The target is a YokE-like PH domain-containing protein from Enterococcus.

Target sequence: MGFILQHEELKNYLKERNLLFGSDKIVYAQLPAENYAWLSITTKSIVILQVDMFGRLVKEGELVLNAEQTAFRFMENTFASYNFIAKENEKNEEFFIFKISKRILGNKQHKRDLEDLKQLYIKK

Starting nanobody, numbered sequentially rather than by an antibody scheme: QVQLVESGGGLVQPRGSLRLSCAASGFLFNLARMSWYRQAPGKEREMVSTISASGSSTNYSDSVKGRFTISRDNAKNTVYLHMNSLKPEDTAVYYCNAEGPSSDPWGQGTQVTVSS

Predicted structure:
């Protein structure tokens, strides 16, 4: 278990990379193949900040997905987690599944941002 | 650090075939759409083909459709361009590119030369 980054540190990094937009909601997620990342989510983009085995950001390796062409859904996976599903829009042929715990020990803002995201994207 | 390293280019006669490879590192390859571009001398870099992150969706420029095939191996972080029925007009430096990394990386490319 490595260090748990705080939202201030994550926002500072995003600002340095010109990827902070002010409405960002930042949550921690598990990716396929046991990769872990912080997701910074806005109406325009999802920025994926990969972490290493010590929980530190993999610098300059961030990915930006275009949120305007991506459909998002939250689906309950377990009582303790959600699947956040991102699908490429019109064809629905490509999707990514991010597993997001409802809380992260040592980072209270994760839960607050997740609740905001959930209210925006809860299944309909 | 994001890196893209192209290989597999060379000299080939018309109607010949080549397979280009692009090894990627420094980003989550499985989440990135990958593309091949080419640039002939005195011309602008043009898109040749693109492939979705899972490999389920591909697209081709009109000039190569039916002759070139893009594919990827997510276990090896590698994207391929299989080129068949090559023409002198295909002569160019070929580059791969990842859509997503904020650094917008480009490698040195790999030269493909189709001679008569």
């Amino acid at each position: 278990m490595g260090f748990i980054l705080q939202h201030e540190e994550l926002k500072n990094y995003l600002k340095e990379r010109n990827l902070l937009f002010g409405s960002d909601k930042i949550v921690y997620a598990q990716l396929p193949a046991e990769n872990y990342a912080w997701l910074s989510i806005t109406t325009k983009s999802i920025v994926i900040l990969q972490v290493d085995m010590f929980g530190r950001l993999v610098k300059e390796g961030e990915l930006v997905l275009n949120a305007e062409q991506t459909a998002f859904r939250f689906m309950e996976n377990t009582f303790a987690s959600y699947n956040f599903i991102a699908k490429e829009n019109e064809k629905n042929e490509e999707f990514f599944i991010f597993k997001i715990s409802k809380r992260i020990l040592g980072n209270k803002q994760h839960k607050r941002d997740l609740e905001d995201l959930k209210q925006l994207y809860i299944k309909k | 650090q994001v890196q893209l390293v192209e290989s597999g280019g060379g000299l080939v006669q018309p109607r010949g075939s080549l397979r280009l490879s692009c090894a990627a590192s420094g980003f989550l390859f499985n989440l990135a759409r990958m593309s091949w571009y080419r640039q002939a001398p005195g011309k602008e870099r043009e898109m040749v083909s693109t492939i979705s992150a899972s490999g389920s969706s591909t697209n081709y420029s009109d000039s190569v459709k039916g002759r070139f095939t893009i594919s990827r191996d997510n276990a090896k972080n590698t994207v391929y361009l299989h080129m068949n029925s090559l023409k002198p007009e295909d002569t160019a430096v070929y580059y791969c590119n990842a859509e997503g990394p904020s650094s917008d990386p480009w490698g040195q490319g790999t030269q493909v030369t189709v001679s008569s």

All structures and binding outcomes here were computed, and none has been measured.

## Design 1: G26Q, L31I and S102Q

Carrying G26Q, L31I and S102Q, the nanobody was predicted to bind more weakly than the starting design, which remained the incumbent. Binder L31 in CDR1 had rested against target L63 and F96, while S102 in CDR3 had hydrogen-bonded to target R17 and E62. G26 had only grazed target G61. The variant could not be placed reliably, and no single edit could be blamed.

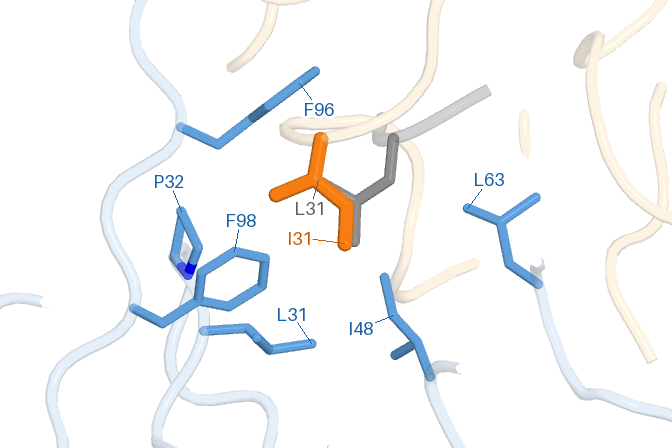
Binder L31I near target L63 and F96, with the old side chain gray, the new one orange and target residues blue. Dashes in these pictures mark polar contacts in a single prediction; the text goes by what most predictions agree on, which may be fewer bonds.

## Design 2: S56E

S56E left the modelled stability of the complex about unchanged, and was not kept. The CDR2 serine had hydrogen-bonded to target E94. A glutamate might be expected to repel that carboxylate, but without a trustworthy pose the contacts could not explain the neutral result.

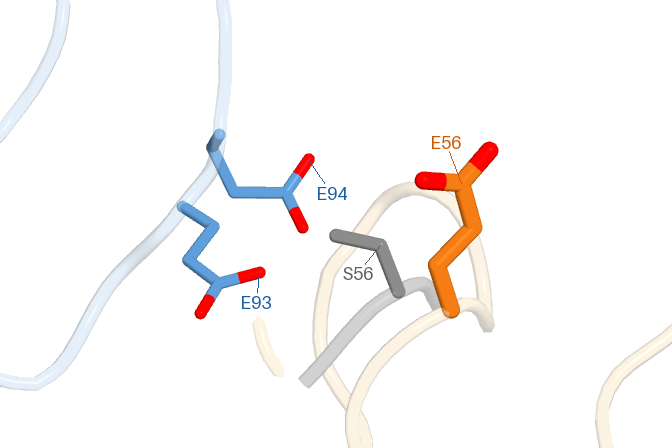
Binder S56E beside target E93 and E94.

## Design 3: G26Q and G100Y

The variant with G26Q and G100Y was computed to engage the target less strongly than the incumbent did. Binder G100 had formed a main-chain hydrogen bond with the backbone of target V64. Such close pairing may leave little room for a tyrosine, though the variant's placement was uncertain and G26Q could also have contributed.

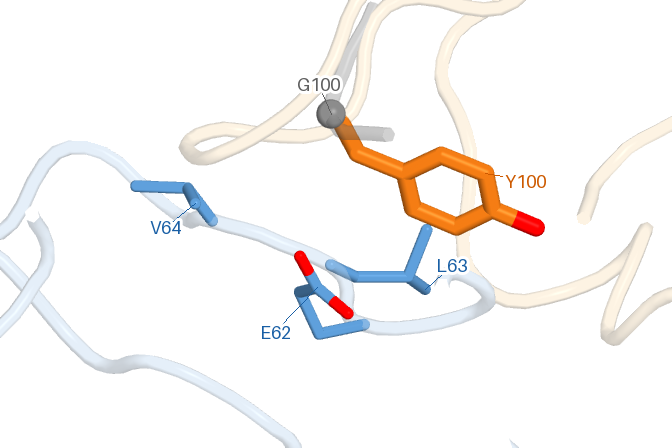
Binder G100Y laid onto the earlier pose, with target E62, L63 and V64.

## Design 4: F27G and G100S

The predicted effect of F27G and G100S was reduced engagement relative to the incumbent. One edit removed a ring that had leaned on target L63, and the other added a side chain where the binder paired with target V64. Either could have been costly, and no dependable pose emerged.

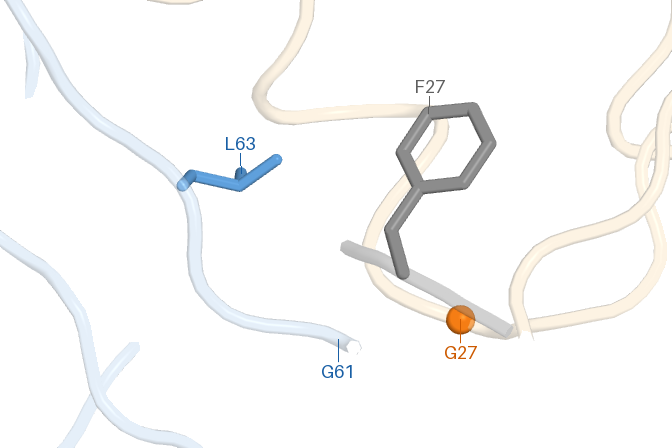
Binder F27G laid onto the earlier pose, with target G61 and L63.

## Design 5: S52G, G100I and S102R

For predicted binding, S52G, G100I and S102R together were detrimental. They removed the hydroxyls that had bonded to target E94 (from binder S52) and to target R17 and E62 (from binder S102), and put a branched residue opposite target V64. Disrupted hydrogen bonding was a plausible cause, but the new geometry was too uncertain to confirm it.

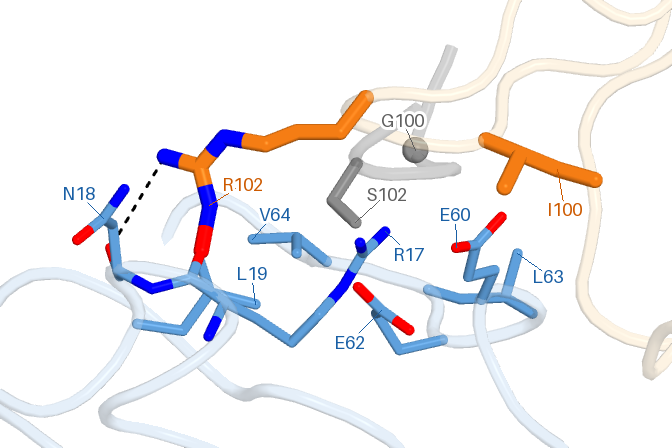
Binder S102R and G100I near target R17, E62 and V64.

## Design 6: L31Y and P101L

The variant with L31Y and P101L was expected to bind far more tightly, and became the incumbent. Where binder L31 had touched target L63 and F96, Y31 reached a hydrophobic patch formed by target L31, P32, I48, F96 and F98. Binder L101 lay against target L63, as the proline had. Meanwhile, binder F27 left target L63, and binder S56 lost its bond to target E94. A broad ring settling among aliphatic and aromatic side chains seemed the likelier source of the gain, although the edits were not tested separately.

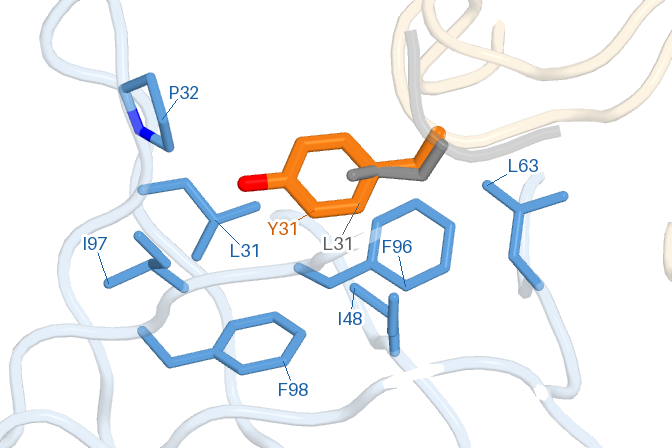
Binder L31Y among target L31, P32, I48, F96 and F98.

## Design 7: S52R and S103G

Carrying S52R and S103G, the nanobody was predicted to bind much like the incumbent, which stayed. Binder R52 exchanged the serine's hydrogen bond to target E94 for a salt bridge with target E88 and packing against target N92 and E94. S103G gave up a bond to the backbone of target E60, while binder A32 met target L63. The gains and losses may have cancelled.

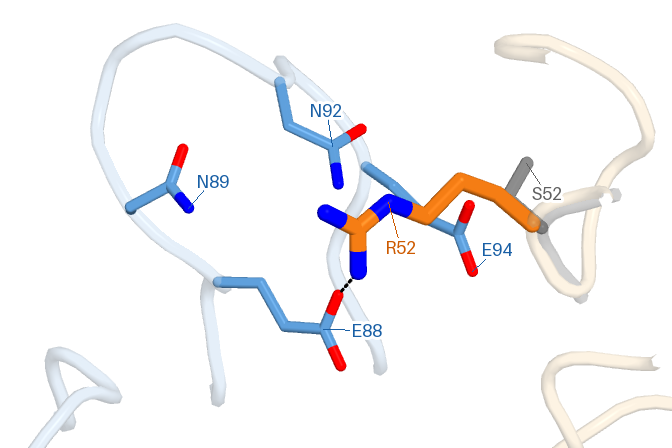
Binder S52R with target E88, N92 and E94.

## Design 8: R33Q and S54Y

R33Q and S54Y left the computed stability of the complex about the same, and neither was carried forward. Removing binder R33 cost a salt bridge with target E88 but also took a positive charge away from target K91. Binder Y54 replaced a side-chain hydrogen bond to target E94 with packing and retained the backbone bond. Binder G55 and S56 gained bonds to that same glutamate, suggesting that CDR2 could hold it in more than one way.

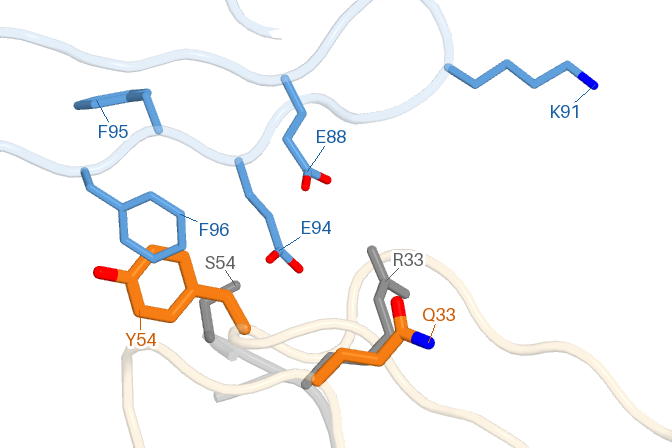
Binder S54Y and R33Q with target E88, K91 and E94.

## Design 9: G26N, Y31A and S102I

The variant with G26N, Y31A and S102I was modelled as engaging far less strongly than the incumbent did, and found no convincing pose. Alanine could hardly have covered the patch around target F96 and F98, and isoleucine lacked the hydroxyl that had bonded to target R17 and E62. Both were plausible causes, and G26N could not be excluded.

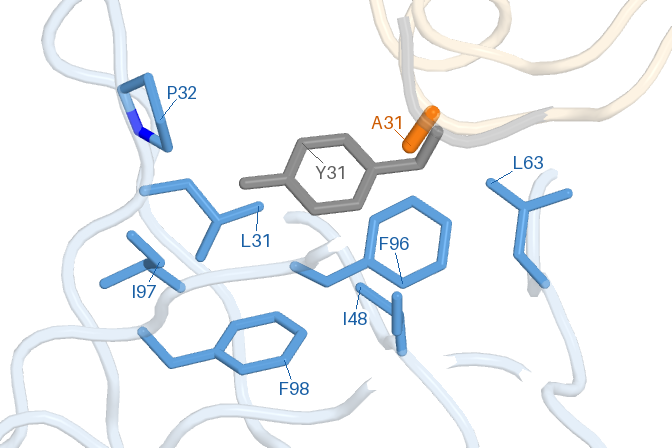
Binder Y31A laid onto the earlier pose, with target I48, F96 and F98.

## Design 10: A53P, S102H and D104N

The predicted effect of A53P, S102H and D104N was improved engagement, and all three entered the incumbent. Binder P53, having no amide hydrogen, lost a backbone bond to target E94 but sat against both that residue and target F96. Binder H102 preserved the main-chain pairing with target E62. In place of the serine's side-chain bonds, it bonded to the backbone of target R17 and packed against target L19 and E62. Binder position 104 made no lasting contact before or after. Added packing, a stiffer CDR2 or the removal of a negative charge could each have helped.

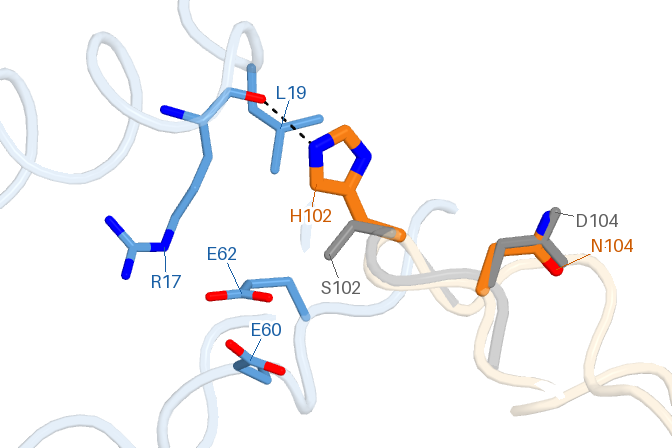
Binder S102H and D104N with target R17, L19, E60 and E62.

## Design 11: G26L

As far as computed binding went, G26L was detrimental. The glycine had skimmed target V58 and G61, and the leucine merely brushed target Q50 and G61. Binder V2 and L28 gained packing, but binder L101 and H102 lost theirs against target G61 and E62, respectively. Bulk here appeared to shift the interface unfavorably.

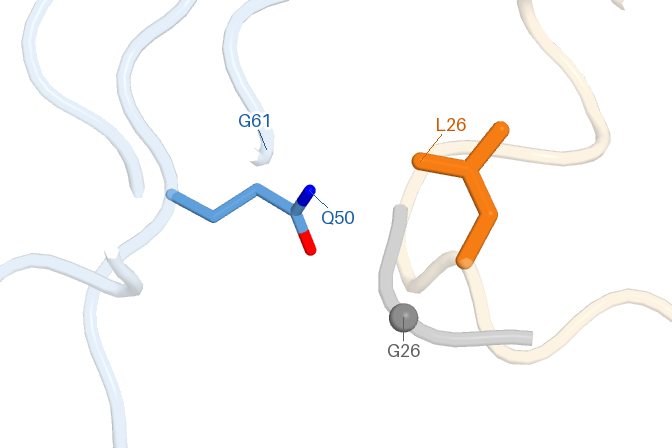
Binder G26L beside target Q50 and G61.

## Design 12: Y31W and S103F

The variant with Y31W and S103F was expected to bind less tightly than the incumbent. Binder W31 touched target L31, P32 and F96 but missed target I48 and F98, so the larger ring may have fitted less well. Binder F103 lost the serine's hydrogen bond to the backbone of target E60, and binder H102 traded packing on target E62 for target R17. Either edit could have been responsible.

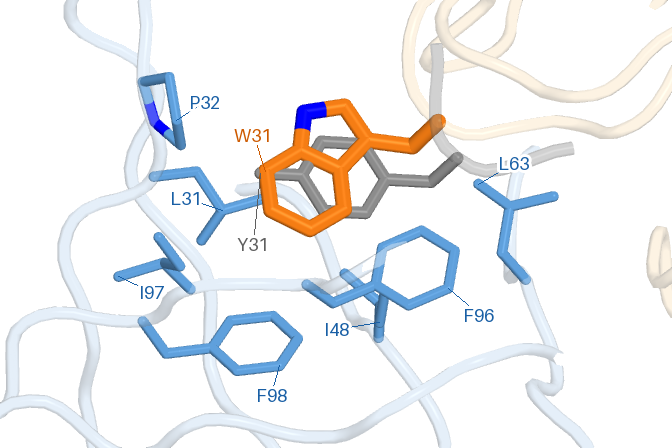
Binder Y31W among target L31, P32, I48, F96 and F98.

## Design 13: H102P

Carrying H102P, the nanobody was predicted to be a weaker binder than the incumbent. Proline nestled against target L19, E62 and V64, but the hydrogen bonds to the backbones of target R17 and E62 disappeared, as did the one from binder S103 to target E60. Proline cannot donate a hydrogen bond, and packing was apparently no substitute here.

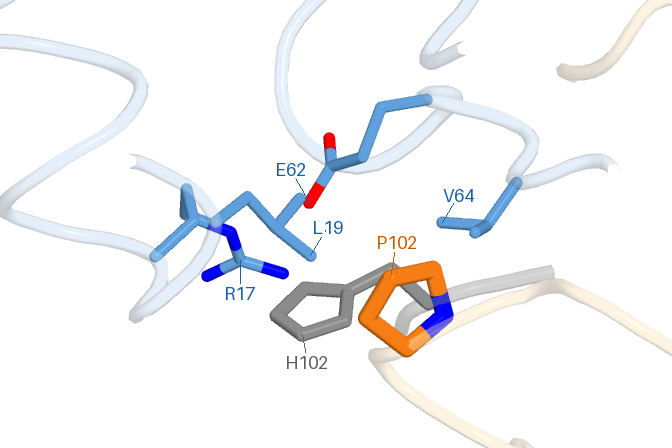
Binder H102P with target R17, L19, E62 and V64.

## Design 14: Y31K, G55H and H102M

Y31K, G55H and H102M greatly destabilized the modelled complex, leaving no reliable pose. Lysine put a charge where the tyrosine had covered the hydrophobic patch, and methionine could not reproduce the histidine's bond to the backbone of target R17. Binder G55 had scarcely touched target E94. The lysine was a natural suspect, but its effect was not isolated.

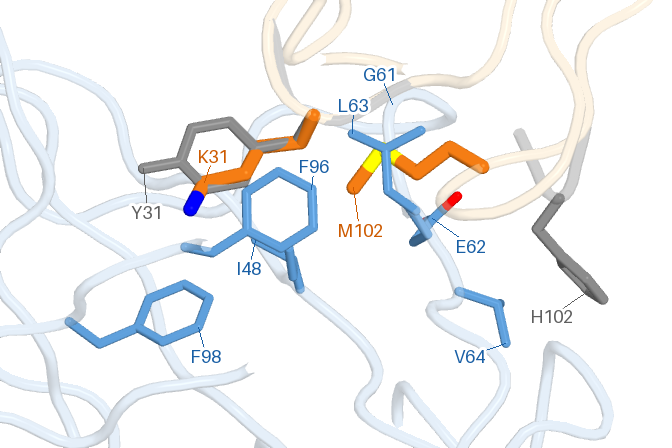
Binder Y31K and H102M laid onto the earlier pose, with target I48, E62, F96 and F98.

## Design 15: L28T

The L28T variant was computed to engage the target more strongly, and became the incumbent. The leucine had lain against the polar target residues N35 and Q50. Threonine hydrogen-bonded to target Q50 through both side chain and backbone, and packed against target L31. Binder Y31 also gained contact with target P32 and a bond to the backbone of target I97, while binder S52 bonded to target E94. The smaller, polar residue probably suited the glutamine better and let CDR1 seat more closely.

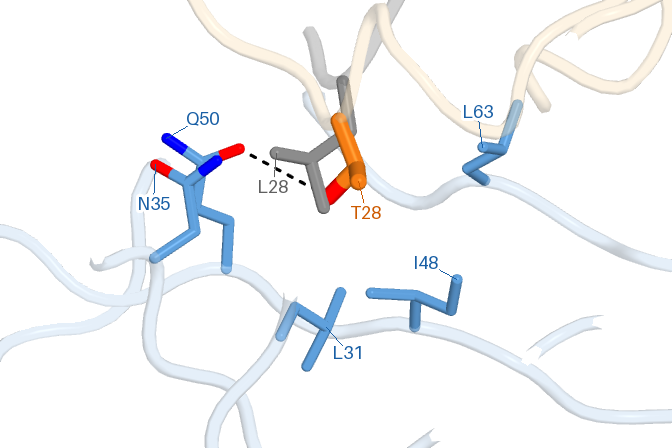
Binder L28T with target L31, N35 and Q50.

## Design 16: G26V, S54N and S56D

The predicted effect of G26V, S54N and S56D was sharply reduced engagement. Both serines had hydrogen-bonded to target E94; neither replacement did, and the aspartate may have been repelled. Binder V26 made only glancing contact, while T28 lost its side-chain bond to target Q50 and its packing on target L31. The damage could have come from either loop.

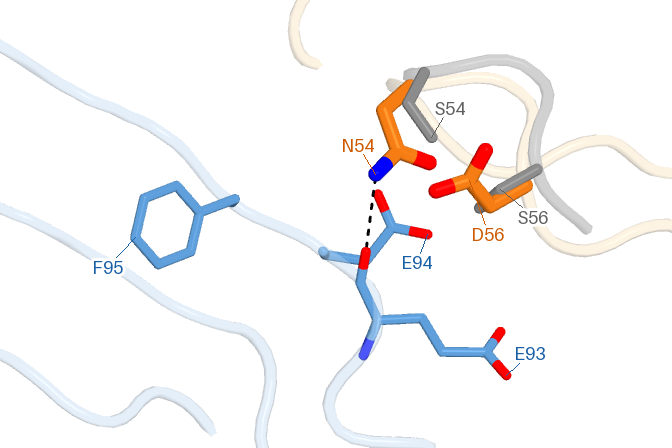
Binder S54N and S56D beside target E93, E94 and F95.

## Design 17: R33F and S103D

For modelled binding, R33F and S103D together were detrimental. Binder F33 touched target N92, whereas the arginine had lain against target K91. Binder D103 gained a salt bridge with target R17, but lost the bond to the backbone of target E60 and sat near the carboxylates of target E60 and E62. Repulsion may have outweighed the bridge, though binder T28 also lost contacts with target L31 and Q50.

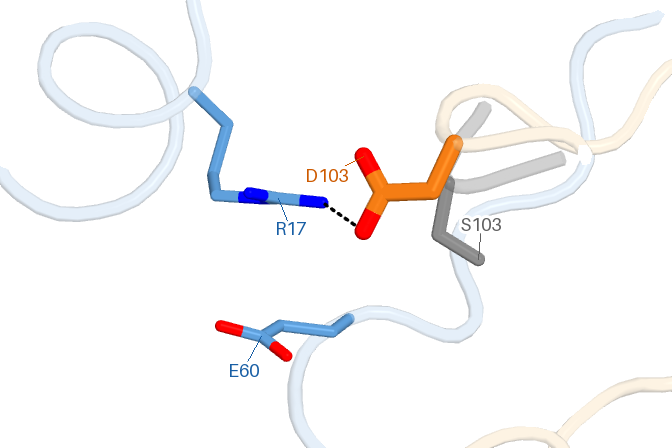
Binder S103D with target R17 and E60.

## Design 18: L101Y

Taken alone, L101Y was expected to make binding far weaker than the incumbent's. The leucine had rested on target G61, whereas the tyrosine lay on target L63. In CDR1, F27 moved from target G61 to target N35 and Q50, and T28 lost its packing on target L31 and its backbone bond to target Q50. The large ring seemed to have displaced the neighboring loop.

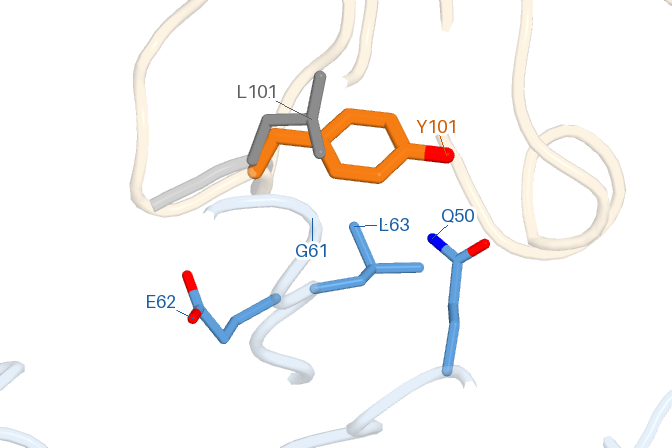
Binder L101Y with target Q50, G61 and L63.

## Design 19: G26H

Carrying G26H, the nanobody was predicted to be a far weaker binder than the incumbent. Histidine pressed against target Q50 and V58, which glycine had only grazed. However, binder T28 came off target L31, and Y31 lost its bond to the backbone of target I97. As with leucine, a side chain here apparently disturbed more useful contacts elsewhere.

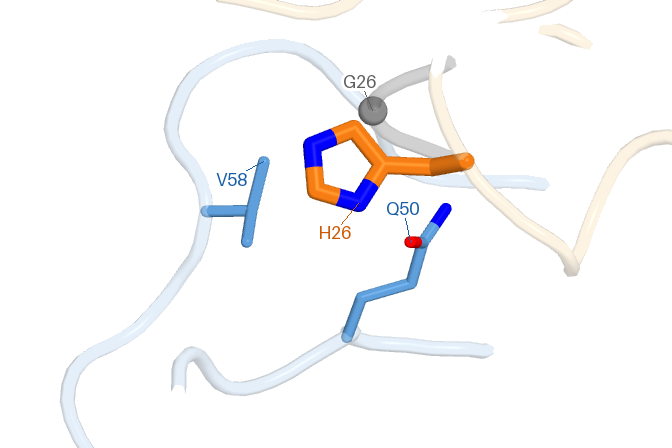
Binder G26H beside target Q50 and V58.

## What this target wants

The best was design 15, carrying L28T, L31Y, A53P, P101L, S102H and D104N. It was predicted to bind far better than the starting nanobody, with moderate confidence in the modelled interface.

Final sequence: QVQLVESGGGLVQPRGSLRLSCAASGFTFNYARMSWYRQAPGKEREMVSTISPSGSSTNYSDSVKGRFTISRDNAKNTVYLHMNSLKPEDTAVYYCNAEGLHSNPWGQGTQVTVSS

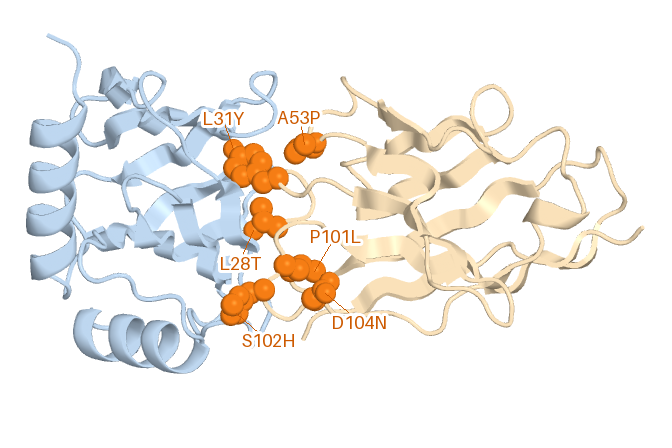
The whole final complex, with the target pale blue, the binder pale orange and side chains that differ from the start as orange spheres.

In CDR1, the predictions favored tyrosine at binder position 31, covering target L31, P32, I48, F96 and F98, and a small polar threonine at binder position 28, bonding to target Q50. Position 26 was best left as glycine: every design that changed it fared worse, including both single edits.

In CDR2, they favored hydrogen-bond donors around target E94, supplied by binder S52, S54 and S56, with P53 packed against target F96. Some substitution was tolerated, but the design that lost the bonds from both positions 54 and 56 fared far worse, albeit alongside a CDR1 edit.

In CDR3, they favored backbone pairing with target E62 and V64. The preferred binder residues were glycine at 100, leucine rather than tyrosine at 101, a hydrogen-bonding histidine at 102 and a small, neutral serine at 103.

The clearest things to avoid in the binder were bulk at 26, tyrosine at 101 and proline at 102. Combined edits also argued, less directly, against replacing Y31 or G100, and against placing an acid at 103 beside target E60 and E62.